The target is POP7 of Saccharomyces cerevisiae, a protein subunit of ribonucleases P and MRP. Its binding site spans helices, strands and loops rich in lysine and histidine, and the binder is an antibody Fv.

Target sequence: MALKKNTHNKSTKRVTKHPSLKTLTHKQIHTTIFVKSTTPYVSALKRINKFLDSVHKQGSSYVAVLGMGKAVEKTLALGCHFQDQKNKKIEVYTKTIEVLDEVITEGQADIDMESDVEDDDKETQLKKRAVSGVELRIYV

Starting Fv: VH: QVQLVQSGAEVKKPGASVKVSCKASGYTSTDYLMNWVRQAPGQGLEWMGDILFDDGDTQYDKKFQGRVTMTRDTSISTAYMELSRLRSDDTAVYYCARLELDYYSPGGLDVWGQGTTVTVSS VL: DIQMTQSPSFLSASVGDRVTITCRASQGVYFDLAWYQQKPEKAPKRLIYAADELESGVPSRFSGSGSGTEFTLTISSLQPEDFATYYCQQESDVPYTFGQGTKLEIK

Structure prediction before any mutation:
Amino acid sequence: MALKKNTHNKSTKRVTKHPSLKTLTHKQIHTTIFVKSTTPYVSALKRINKFLDSVHKQGSSYVAVLGMGKAVEKTLALGCHFQDQKNKKIEVYTKTIEVLDEVITEGQADIDMESDVEDDDKETQLKKRAVSGVELRIYV
Amino acid sequence: QVQLVQSGAEVKKPGASVKVSCKASGYTSTDYLMNWVRQAPGQGLEWMGDILFDDGDTQYDKKFQGRVTMTRDTSISTAYMELSRLRSDDTAVYYCARLELDYYSPGGLDVWGQGTTVTVSS
Amino acid sequence: DIQMTQSPSFLSASVGDRVTITCRASQGVYFDLAWYQQKPEKAPKRLIYAADELESGVPSRFSGSGSGTEFTLTISSLQPEDFATYYCQQESDVPYTFGQGTKLEIK
């Protein structure tokens, strides 16, 4: 639940288009998984297991799992699963990244919102914000 | 929605070079891997190489090593593929295809450009 | 280089049929396998990644399976819009090679 804004005369939508992430090397692409709050837990488990199967080939001893913002709790829960159920060594690091939001301001919000928004009523801005999160390292 | 728009068709003579551009529209993030794939007439897909858009680090198929250069300009969200010493068998459609490094949602889509036809003839 | 061999290279089928296309890698590629659909004069479209993960917006009649060296793309009930050429691609080792393609035509 986002904080309520006092925006009674406007509706503001935030669309996170493509979060700005720490630079990954070609090797890290194959050993790093990003988890969102909307990622199903079982799907994340399966993907982590697939990466663990190949991580040694990439010259790494661990799979990195990044969870930002609302995804932090799920990411830590995944860590607990691999530690407790699979006896994996787990490390947790805090991280902060910048994300890029496309902020769209619509004209009037006095009608429940499935109405078409005309292009000339939109105001679009690209804004950066910092998001805190965790990097989970799951060792083979 | 993110789109990749490539530069227009090119006709070149053997020995020349071609530089194809691929502009990403809809955002300014540098967190993606741009792949270049070509397809000769009536043939299958052939991976040529990729570039990490953030730092410009590249990987090439050794078949093209020495003839291909992949670059990018982060200020205009554009990737480039240059192929030198062109031969008639370089005639193909050249695609850029982006792998976004953050695809946690079901919509972490593989995005392809429309293709750029390069014809090499004397 | 890892060679990717698709079978069959050419397939004729009717609307409603169940269609299976296989892809074999010359060495193990774990789950690093994608499937693409390409229609004439169009860019390829990714259907499946990580061997069995369905791309968003792709109909559920498409499914992928396999790991290591043997992979399968299945279309459970063929639709008119499914007539296309299908490619597998391994993403385990550079160069990230494609299979030769399977052309699926209407019978």

Binder residues carry the prefix H: (heavy chain) or L: (light chain), while target residues have none. Numbering is sequential along each chain. However believable, the structures and binding effects here are computed predictions, not measurements.

## Mutant 1

What does H:D54V/L:D93L do to the starting design?

Result: It is expected to hurt greatly. H:Asp54 hydrogen-bonds to Thr23 and L:Asp93 forms a salt bridge with Lys57, and hydrophobic replacements can do neither. That may explain the loss, but the mutant cannot be placed reliably on the target.

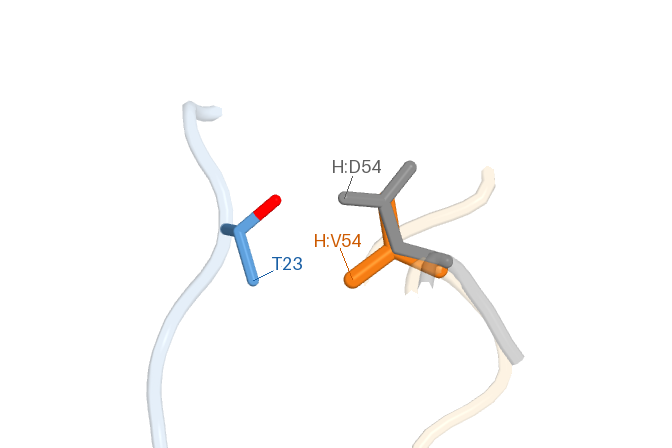
H:D54V beside Thr23, with the old side chain gray, the new one orange and the target blue. Throughout, dashed lines are the polar contacts of just the one model drawn; the description keeps to bonds found in a majority of the models.

## Mutant 2

How does H:S29N/H:Q59S fare?

Result: This pair is also expected to hurt badly. Originally, H:Ser29 only grazes His18, while H:Gln59 rests against His26. The shorter serine may lose that support, but the new pose is too uncertain to tell.

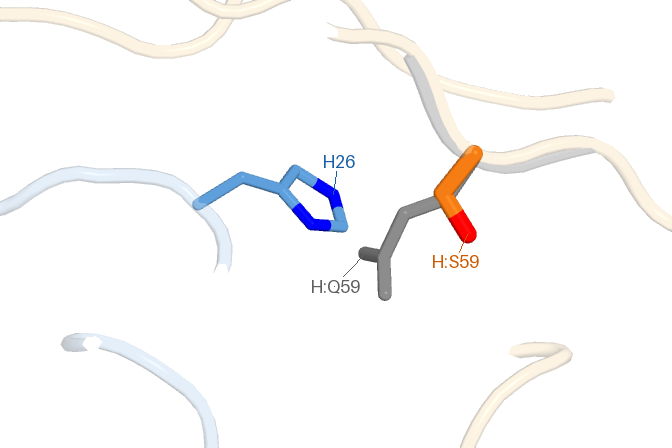
H:Q59S near His26, with the old binder laid onto the new pose.

## Mutant 3

What happens with L:D32E?

Result: The mutation is expected to help and gives a new running best. L:Asp32 hardly reaches Ser54, whereas L:Glu32 hydrogen-bonds to His30. The extra methylene probably brings the same charge within reach of a partner.

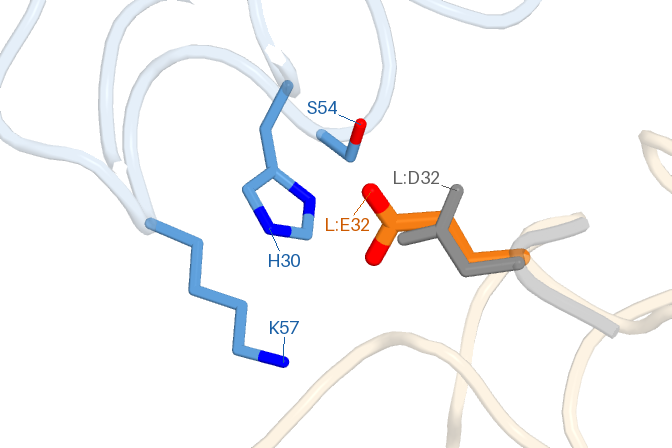
L:D32E with His30, Ser54 and Lys57.

## Mutant 4

What about shortening an acid, with L:E53D?

Result: Little change is expected, and the running best stands. L:Glu53 already forms salt bridges with Arg47 and Lys50. Aspartate keeps them and adds Lys46, so this basic patch seems satisfied by either acid.

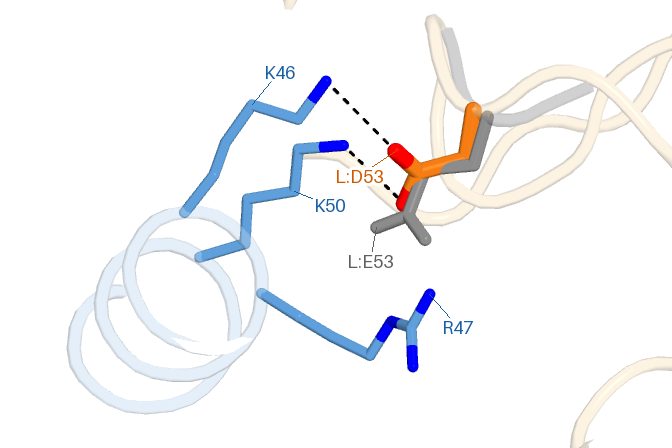
L:E53D with Lys46, Arg47 and Lys50.

## Mutant 5

Does H:D57S matter?

Result: It is expected to be neutral and is not kept. H:Asp57 lies against His26 and hydrogen-bonds to it, while serine scarcely touches it. The pose shifts, and new contacts with Arg14 and Thr16 may compensate.

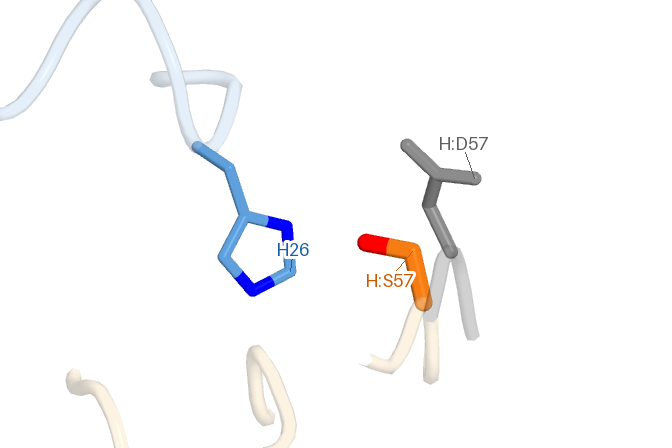
H:D57S beside His26.

## Mutant 6

What does the combination H:D31N/H:D57S do?

Result: The pair is expected to help, and both mutations are carried forward. H:Asp31 only skims Leu21, Lys22 and Thr23, but H:Asn31 packs against Ser20 and hydrogen-bonds to it. H:Ser57 again loosens contact with His26, and the shifted pose brings H:Leu101 onto Leu24 and H:Tyr104 onto Thr39 and Arg47. Since H:D57S alone is neutral, the gain probably depends on asparagine, whose amide can both donate and accept hydrogen bonds.

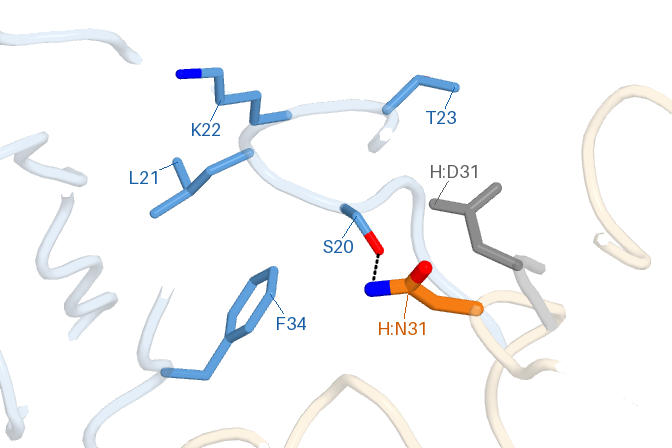
H:D31N with Ser20, Leu21, Lys22 and Thr23.

## Mutant 7

How does the third heavy-chain loop respond to H:E100D/H:D102E/H:S105G?

Result: Together they are expected to help slightly, and all join the running best. H:Asp100 gives up a salt bridge with Lys36. H:Glu102 retains the hydrogen bond to Ser20, adding packing against Phe34 and a backbone hydrogen bond with Lys36. Position H:105 stays marginal. The new contacts may just outweigh the lost bridge.

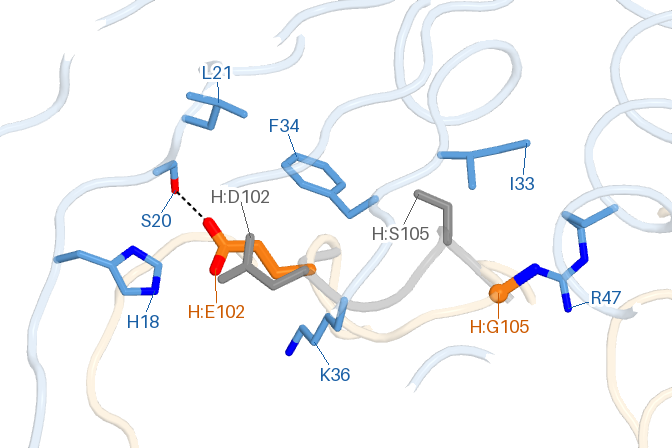
H:D102E/H:S105G with Ser20, Phe34, Lys36 and Arg47.

## Mutant 8

What if H:G105S restores the serine?

Result: No real difference is expected, so glycine stays. Either residue merely brushes Arg47, suggesting that the preceding gain comes from H:E100D, H:D102E or both.

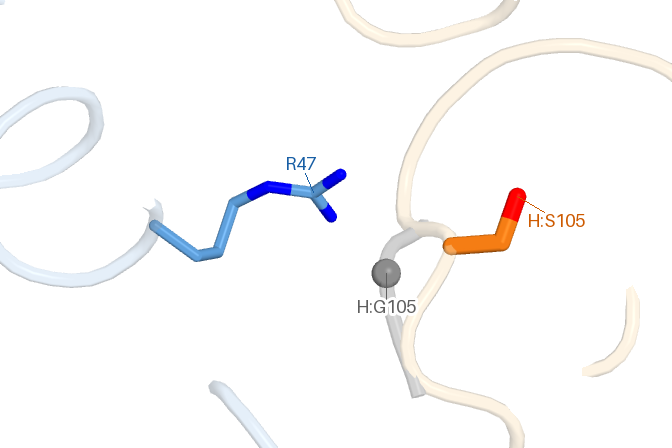
H:G105S near Arg47.

## Mutant 9

What is the effect of L:D52H?

Result: It is expected to hurt. The salt bridge from L:Asp52 to Lys50 becomes a hydrogen bond, and neighbouring L:Glu53 loses its own bridge to that lysine. Histidine is mostly uncharged, so it is probably a poorer partner for this positive patch.

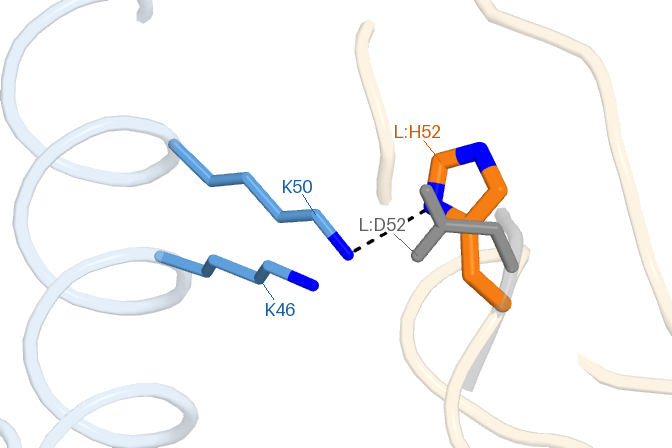
L:D52H with Lys46 and Lys50.

## Mutant 10

What comes of H:L101W/L:Y30H/L:Y96L?

Result: The trio is expected to hurt severely. H:Trp101 keeps Leu24 and Ile29 and adds Phe34. However, L:His30 loses the tyrosine's packing and hydrogen bond with His56, and L:Leu96 loses the hydrogen bond to target His30. Removing the tyrosines may be costly, although the bulky tryptophan could share the blame.

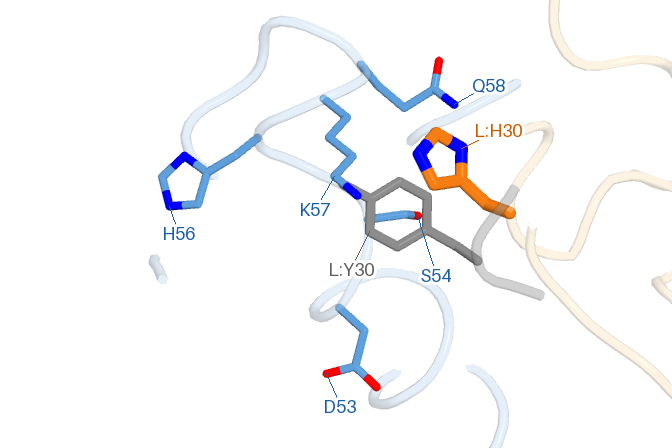
L:Y30H with Ser54, His56 and Lys57.

## Mutant 11

How does H:E102D/L:D93S/L:V94P compare with the running best?

Result: These mutations are expected to hurt. H:Asp102 holds Ser20 but lets go of Phe34 and Lys36, and L:Ser93 lacks the salt bridge to Lys57. Either loss could matter. Position L:94 makes no steady contact before or after, though proline might constrain its loop.

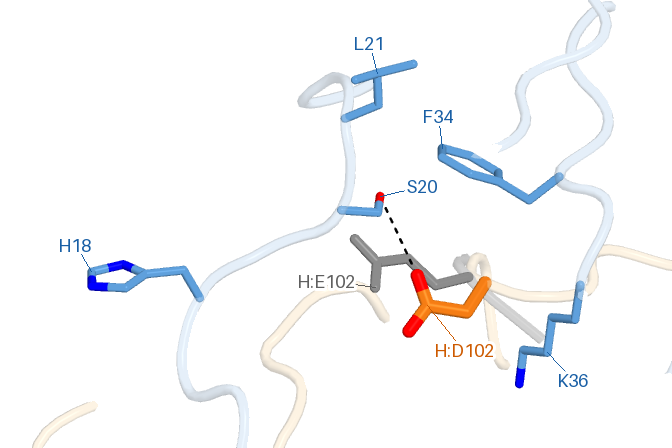
H:E102D with Ser20, Phe34 and Lys36.

## Mutant 12

What do the larger side chains of H:N31Y/H:S57H/L:S92R do?

Result: They are expected to hurt greatly. In the running best, H:Asn31 hydrogen-bonds to Ser20 and L:Ser92 to Lys57, while H:Ser57 grazes His26. Crowding, or repulsion between arginine and Lys57, is plausible, but no dependable pose emerges to show it.

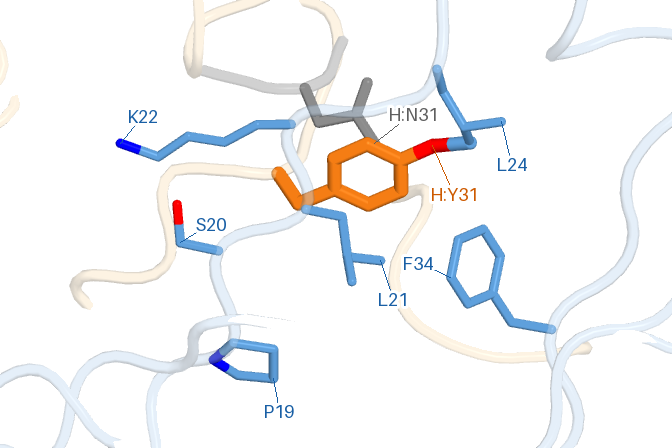
H:N31Y with Pro19, Ser20, Leu21 and Phe34.

## Mutant 13

Where does H:L52N/H:T58L/H:L101V lead?

Result: This set is expected to hurt. H:Asn52 trades leucine's packing against Thr25 and His26 for a hydrogen bond to the Leu24 backbone. H:Val101 still meets Leu24 and Ile29, and position H:58 remains peripheral. Elsewhere, L:Tyr96 loses its bond to His30. The new bond may not repay these losses.

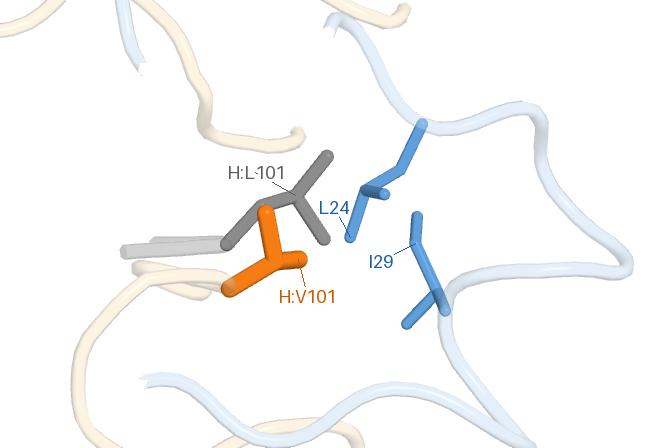
H:L101V with Leu24 and Ile29.

## Mutant 14

What follows from H:D54T/L:E53D?

Result: The pair is expected to make little difference and is not kept. H:Thr54 loses the hydrogen bond to Thr23, while L:Asp53 again adds Lys46 to its partners. The Thr23 bond therefore looks dispensable, at least here.

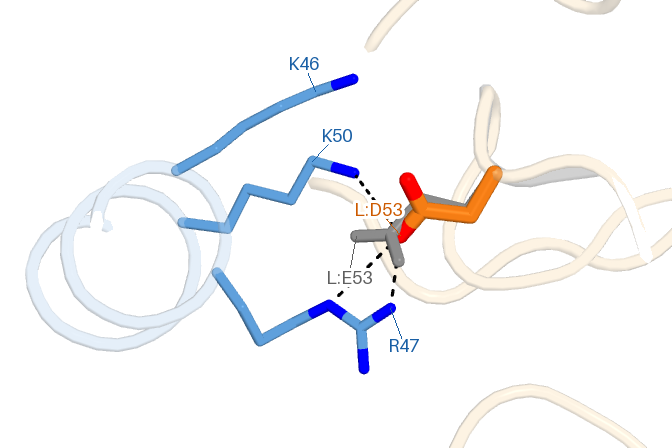
L:E53D among Lys46, Arg47 and Lys50.

## The final design

Mutant 7 is the overall best, predicted to be far better than the start. It carries H:D31N/H:D57S/H:E100D/H:D102E/H:S105G and L:D32E.

Final Fv: VH: QVQLVQSGAEVKKPGASVKVSCKASGYTSTNYLMNWVRQAPGQGLEWMGDILFDDGSTQYDKKFQGRVTMTRDTSISTAYMELSRLRSDDTAVYYCARLDLEYYGPGGLDVWGQGTTVTVSS VL: DIQMTQSPSFLSASVGDRVTITCRASQGVYFELAWYQQKPEKAPKRLIYAADELESGVPSRFSGSGSGTEFTLTISSLQPEDFATYYCQQESDVPYTFGQGTKLEIK

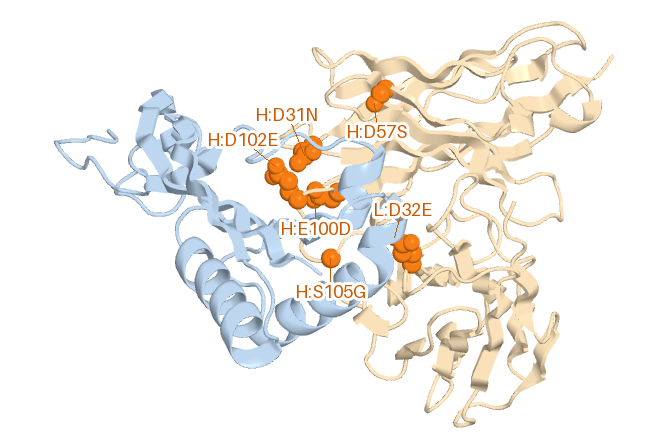
The final complex, with the target pale blue, the binder pale orange and side chains that differ from the start as orange spheres.

## What does this target want?

The predictions favor acids facing the target's basic helix: L:Asp52 at Lys50, either acid at L:53 for Arg47 and Lys50, and L:Asp93 at Lys57. Glutamate's reach is favored at L:32, which engages both His30 and Lys57 in the final model, and probably at H:102, beside Phe34.

They also favor a small amide at H:31 for Ser20, leucines at H:52 and H:101 against the stretch from Leu24 to Ile29, and tyrosines at L:30, L:96 and H:104, although no mutant isolates these positions. H:57 and H:105 appear tolerant of small residues.

The predictions argue against removing the charge at L:52 and, less certainly, against losing the acid at L:93, replacing the light-chain tyrosines, or placing bulk beside Ser20 and positive charge beside Lys57.